# Fitting a helical minibinder to a Halobacillus DUF1878 protein

The site on this DUF1878 family protein from Halobacillus posed a mixed chemical problem. Its helices carried mostly small or aliphatic side chains, while the adjoining loops included charged and aromatic ones. A binder had to fit this uneven surface and compensate for any polar groups it took out of water.

Target sequence: MEREDSYKDLHFQVHLLLNVKEMKHYPFTQMVIKHGLTEAEYLETIRLFEELEHTYEQDQEDGLIDHSPLLIHFAGMLCYKMPVEATIMAMYEENIHPSLTDRLLKLIRI

Starting minibinder, 82 residues: DDDDEERREKRRVTIENVRIILRVMYLRLLNRGGGDGSVDDIKREGRRFMREALPDEDEDEADEMADEILEEEMEKIERRRR

This is the structural model for those sequences.
Amino acid sequence: MEREDSYKDLHFQVHLLLNVKEMKHYPFTQMVIKHGLTEAEYLETIRLFEELEHTYEQDQEDGLIDHSPLLIHFAGMLCYKMPVEATIMAMYEENIHPSLTDRLLKLIRI
Amino acid sequence: DDDDEERREKRRVTIENVRIILRVMYLRLLNRGGGDGSVDDIKREGRRFMREALPDEDEDEADEMADEILEEEMEKIERRRR
């Protein structure tokens, strides 16, 4: 009973923080919190972007110009809680892997 | 109630994500010269994505949703190409 109230208070306190003016600069972080990602799901998402960034850099060194496989891979592996386009936009706006996310956004919008 | 709302939201997000995947796969197929490797392969992949994302849903319904999404995206793309 007290433990249940403690979780309820924590949830309220987190939502107060989400409404602070500075959080508008962290749209990806806001999505993670609002969609209720677990730590494991968050880390998997971060790792996915890191792997894609590495692949993107390698593809550019190899002169590859068709990056649609990156988008297909990302969309197929992304946690189901996260909408693909909104997640990429939020990462771009938070300046997380901005070159990769800019490319992926352009692919979505063709 | 809350559980139904969460399930509905998961379904909505999944549909949007699968739509993006299938649209990109179809555009890539067309870009390769419109060969026959093949809408059936894309259909199979869409069904796989939907089943994996919605494991608690009926598989026949998931397959039908994936097929409908693909048909919608192909129609939109073909309309724009005319």

Every structure and binding outcome here came from computation, not measurement. A script chose the mutations and applied them to the running best, beginning with a design that had no reliably modelled binding pose.

## 1. Positions 13 and 21

The first variant combined V to A at position 13 with I to V at position 21, and the prediction was reduced binding. Both mutations trimmed hydrophobic side chains on binder helix 1. Neither design could be placed confidently on the target, so no contacts explained the decline, and the starting design was retained.

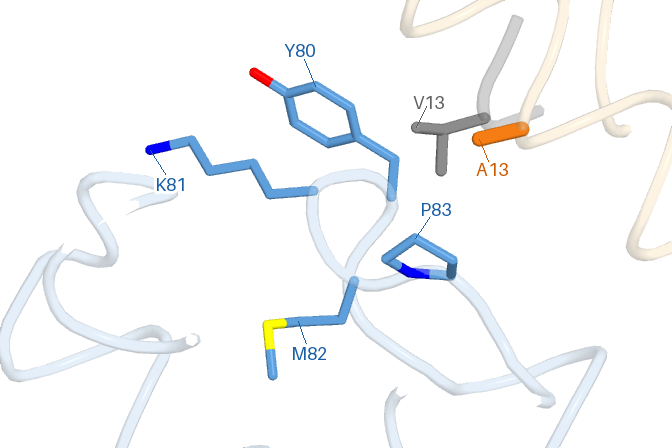
V to A at position 13 near target Y80 to P83, with the old side chain gray, the new one orange and target residues blue. These views use one predicted model apiece and draw its polar contacts as dashes; only those that persist from model to model count as bonds in the text.

## 2. Position 13

Computed against the running best, V to I at position 13 was strongly positive for binding. A credible pose emerged, with binder I13 resting against target K81 and P83. The extra methylene probably helped it reach the lysine's aliphatic stem and the proline ring. This variant became the running best.

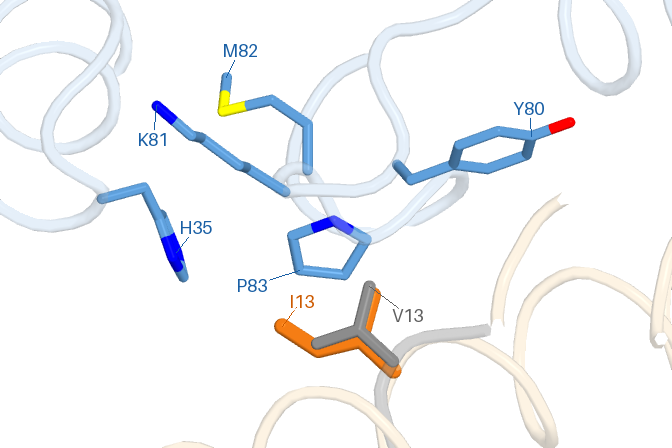
V to I at position 13, with target H35 and Y80 to P83.

## 3. Positions 10 and 53

With K to R at position 10 and A to R at position 53, a great deal of predicted affinity was gained. On binder helix 1, R10 lay against target Y80, where the lysine had made no lasting contact. On helix 2, R53 preserved the alanine's packing against that tyrosine and added hydrogen bonds to the backbone of target G76 and L78. Binder L27 lost its packing with target I110.

Arginine plausibly suited this loop because it can both cover a ring and donate hydrogen bonds to carbonyls, although the gain could not be divided between the mutations. Both were carried forward.

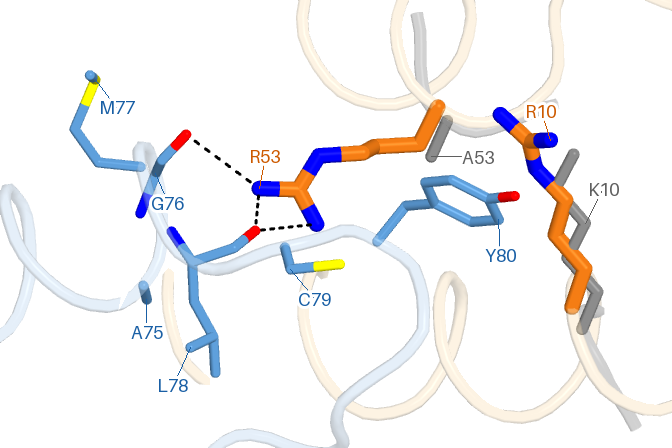
K to R at position 10 and A to R at position 53, with target A75 to Y80.

## 4. Position 10

Judged against the running best, R to P at position 10 conferred greatly diminished binding in the model. The contact with target Y80 disappeared, while binder L27 returned to target I110. Proline lacks a backbone amide hydrogen, so it may also have disturbed helix 1. R10 stayed.

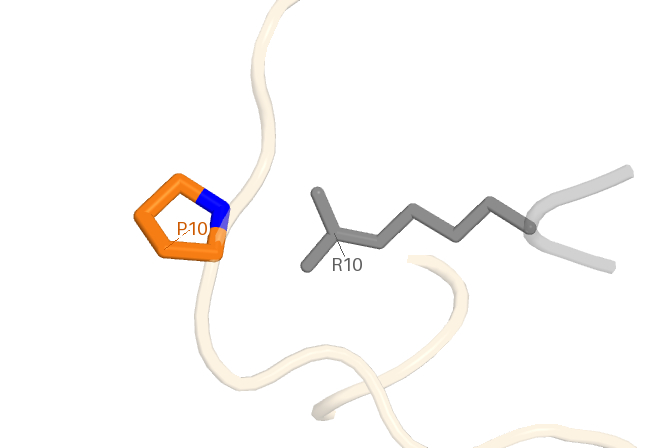
R to P at position 10, with the old binder overlaid on the new pose and no target residue near enough to draw.

## 5. Position 5

The prediction for E to A at position 5 placed it about level with the running best. Neither side chain engaged the target from this early part of helix 1. Binder R53 picked up a hydrogen bond to the backbone of target A75 without evident benefit, and the mutation was not kept.

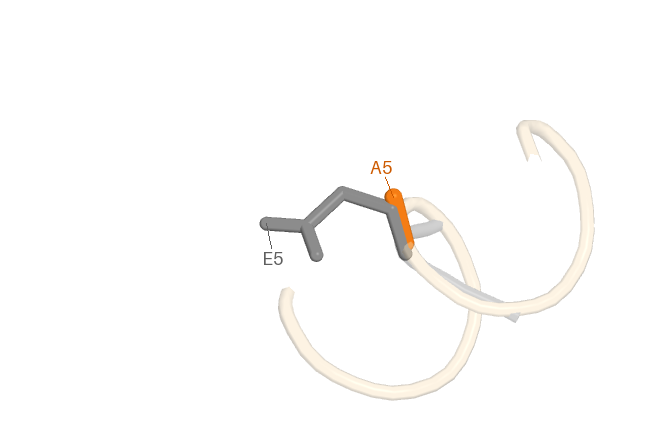
E to A at position 5, with no target residue close enough to show.

## 6. Position 53

For R to V at position 53, the prediction was sharply reduced binding. Arginine had bonded to the target backbone and packed against target Y80, whereas the valine variant had no dependable pose. Alanine had supported a pose earlier, so missing hydrogen bonds were probably only part of the cost, and valine's β-branch may have suited helix 2 poorly. R53 was retained.

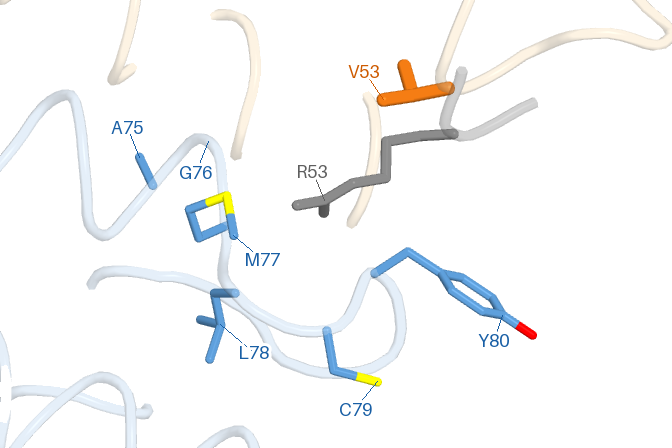
R to V at position 53, with target A75 to Y80.

## 7. Position 16

The computed outcome of E to S at position 16 was essentially flat. The glutamate on helix 1 had only grazed target P83, so serine apparently gave up little by losing that contact. Binder R53 again gained a bond to the backbone of target A75. The running best was unchanged.

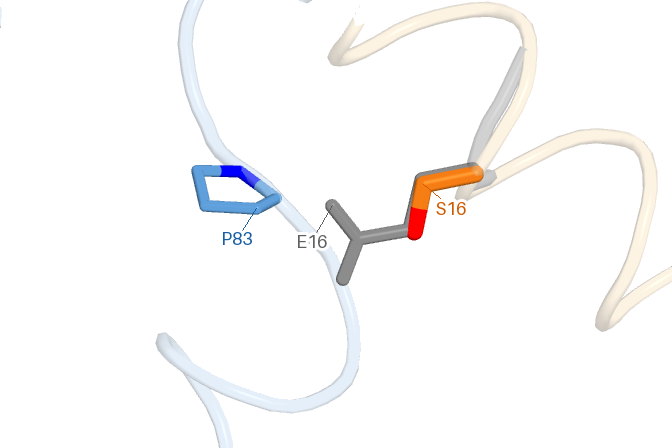
E to S at position 16, with target P83.

## 8. Position 28

As a result of R to T at position 28, predicted affinity was lost. From helix 1, arginine had formed a salt bridge with target D66, hydrogen-bonded to target S68 and leaned on target P69. Threonine merely brushed the serine and was probably too short to cover this patch. An added bond from binder R53 to the backbone of target A75 did not compensate, and R28 stayed.

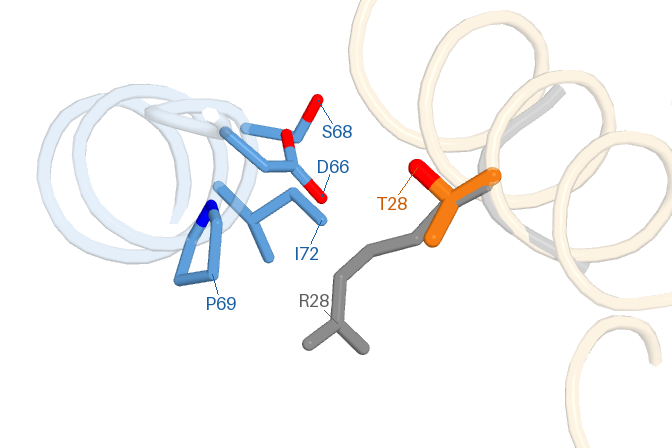
R to T at position 28, with target D66, S68, P69 and I72.

## 9. Position 21

Relative to the running best, I to F at position 21 conferred improved predicted binding. Isoleucine on helix 1 had reached only target A75, while phenylalanine spread across target I72, A75 and G76. Alanine and glycine leave a low spot on a helix surface, which the ring probably filled. Binder I20 also gained packing with target L71, though binder R28 lost its hydrogen bond to target S68. F21 was carried forward.

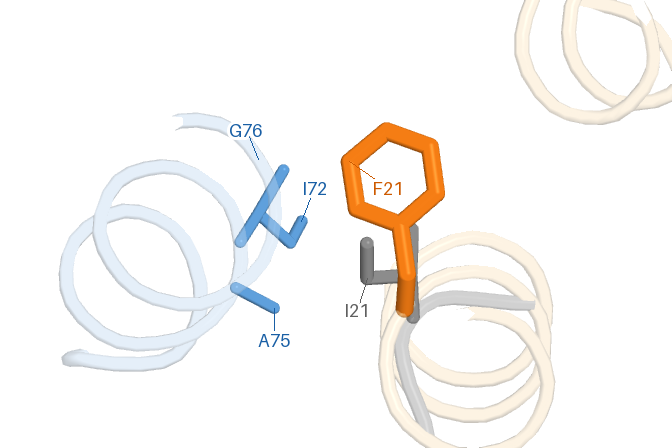
I to F at position 21, with target I72, A75 and G76.

## 10. Position 28

Modelling placed R to Y at position 28 roughly level with the running best. Tyrosine gave up the salt bridge but lay across target D66, S68, P69 and I72. Broader packing seemed to replace the charge pair, which, alongside the threonine result, suggested that reach mattered more than charge alone. The running best kept arginine.

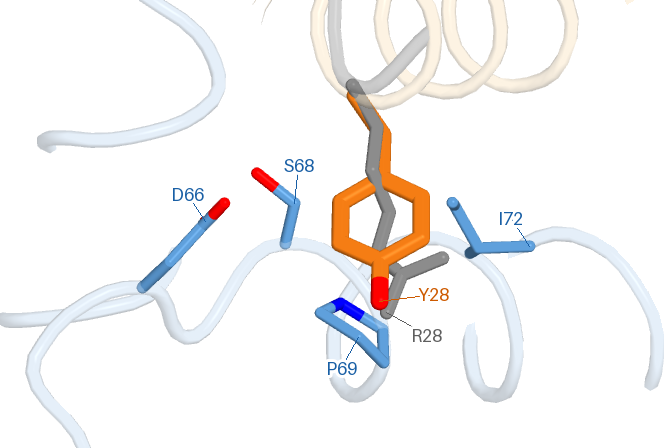
R to Y at position 28, with target D66, S68, P69 and I72.

## 11. Position 53

R to M at position 53 was predicted to reduce binding. Methionine still packed against target Y80, and binder F49 gained contact with target G76, but the hydrogen bonds to the backbone of target G76 and L78 were gone. This pointed to arginine's polar tip contributing something a long hydrophobic chain could not. The mutation was dropped.

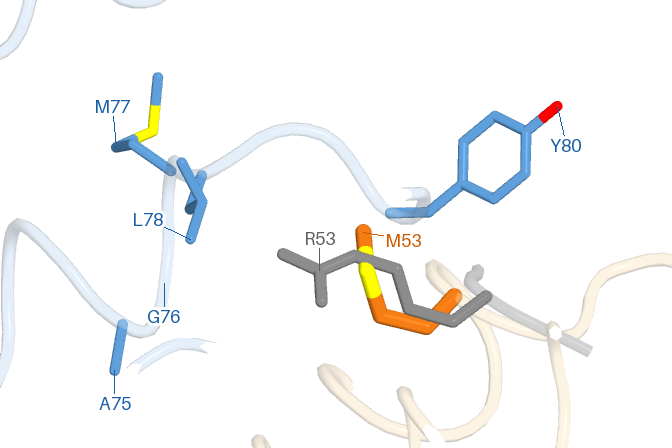
R to M at position 53, with target A75 to L78 and Y80.

## 12. Position 17

The computed effect of N to I at position 17 was strongly negative for binding. From helix 1, asparagine had hydrogen-bonded to the backbone of target M82 and V84 while packing against target P83 and V84. With isoleucine, the binder could no longer be placed reliably. Its side chain cannot make those bonds, which had probably held the helix in register. N17 stayed.

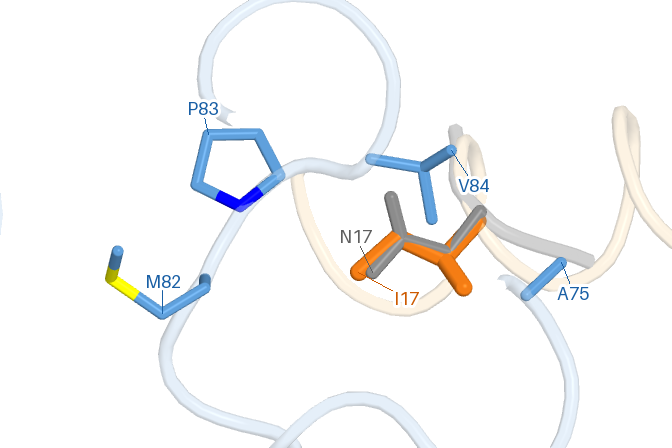
N to I at position 17, with the variant overlaid on the earlier design's pose beside target A75, M82, P83 and V84.

## 13. Position 21

With F to N at position 21, modelled affinity fell. Asparagine touched target A75 but lost target I72 and G76, and binder I20 came away from target L71. New contacts from binder R28 to target S68 and binder F49 to target G76 did not offset this. A small polar amide seemed a poor cover for this nonpolar patch, and F21 remained.

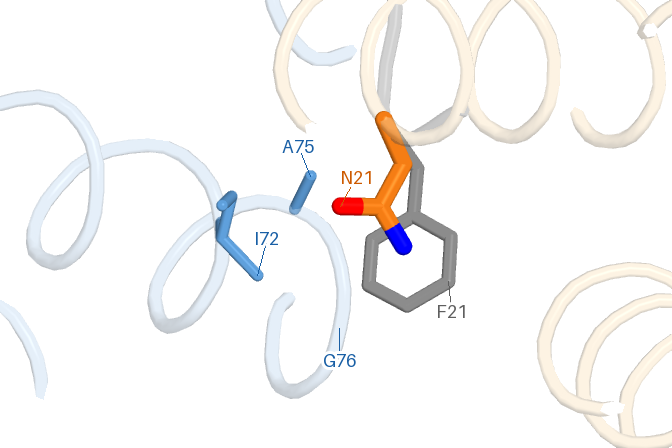
F to N at position 21, with target I72, A75 and G76.

## 14. Position 27

Judged against the running best, L to R at position 27 conferred no clear change in predicted binding. Leucine on helix 1 had only skimmed target I110, whereas arginine packed against it and hydrogen-bonded to the backbone of target L107 and I110. Binder I20 lost its contact with target L71. That loss may have cancelled the gain, or bonds at the target's chain end may have been worth little. The mutation was not adopted.

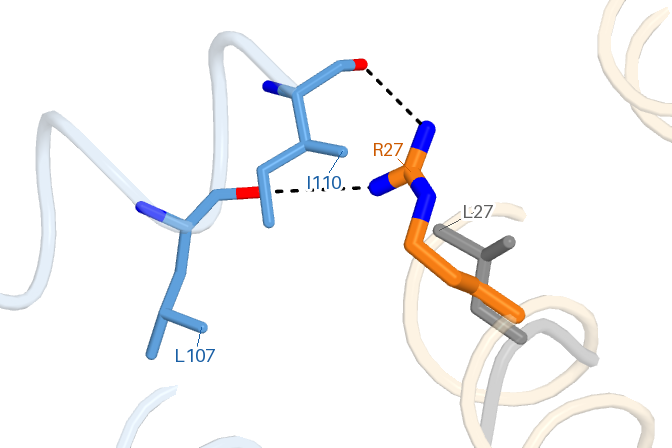
L to R at position 27, with target L107 and I110.

## 15. Position 7

The calculation put R to Q at position 7 about even with the running best. Neither residue made a persistent target contact from helix 1, so the charge appeared dispensable. The running best stood.

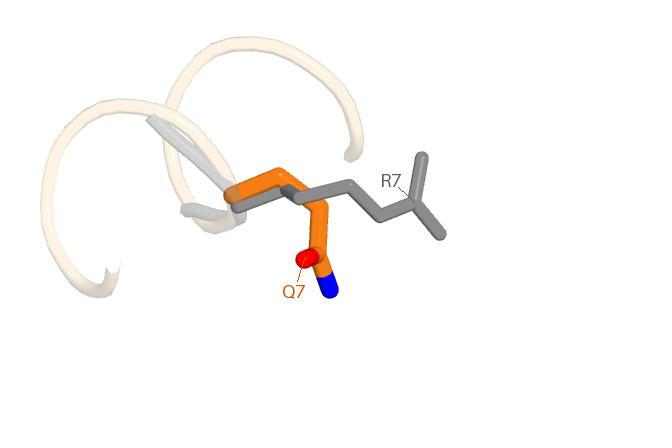
R to Q at position 7, with no target residue within drawing range.

## 16. Positions 13 and 53

For I to F at position 13 together with R to Y at position 53, the prediction was much weaker binding. Binder I13 had packed against target K81 and P83, and binder R53 had engaged target G76, L78 and Y80, but the variant had no trustworthy pose. Crowding by either ring or loss of arginine's hydrogen bonds could have been responsible. Neither mutation was kept.

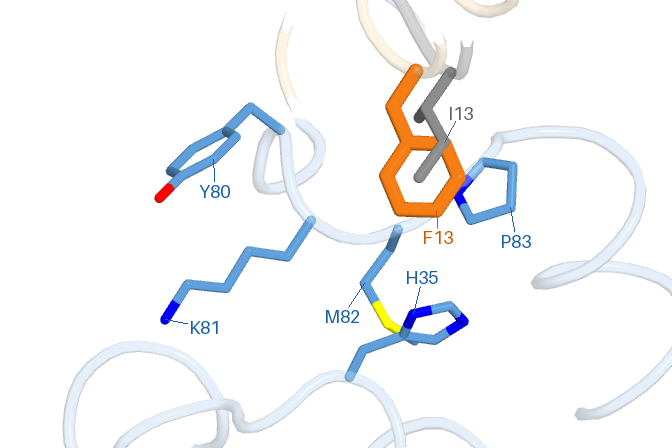
I to F at position 13, with target H35 and Y80 to P83.

## 17. Position 24

Computed against the running best, V to I at position 24 was about neutral for binding. Both residues packed from helix 1 against target S68, L71 and I72, and binder R28 regained its hydrogen bond to that serine. The extra methylene seemed to fit without finding a new partner, and V24 stayed.

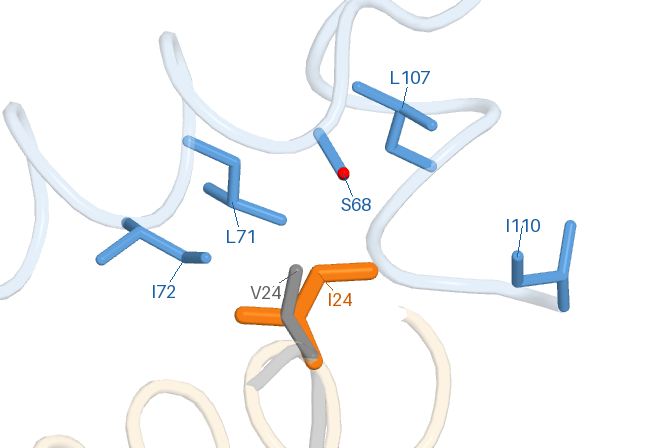
V to I at position 24, with target S68, L71, I72, L107 and I110.

## The final design

The overall best came from variant 9 and carried K to R at position 10, V to I at position 13, I to F at position 21 and A to R at position 53. It was predicted to bind far better than the start, with a confidently modelled interface.

Final sequence: DDDDEERRERRRITIENVRIFLRVMYLRLLNRGGGDGSVDDIKREGRRFMRERLPDEDEDEADEMADEILEEEMEKIERRRR

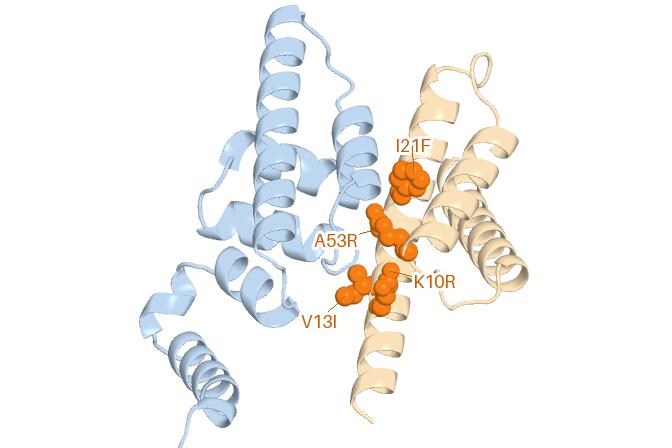
The final complex, with the target pale blue, the binder pale orange and side chains that differ from the start as orange spheres.

## What this target wants from a binder

The predictions favored one helix laid along the target's hydrophobic surface, with hydrogen bonds to the neighboring backbone. Those bonds came chiefly from binder N17, reaching target M82 and V84, and from binder R53 on the second helix, reaching target G76 and L78.

For packing, they favored isoleucine at position 13 against target K81 and P83, and phenylalanine at position 21 over target I72, A75 and G76. Position 24 accepted valine or isoleucine, and position 28 suited a long side chain, either arginine or tyrosine. Binder R10 covered target Y80, though its advantage over lysine was never isolated. Binder I20, R23 and M25 completed the interface but were not varied.

The mutations at positions 5, 7, 16 and 27 made little predicted difference. The changes to avoid, by these predictions, were proline at position 10, nonpolar replacements at positions 17 and 53, and small polar side chains at positions 21 and 28.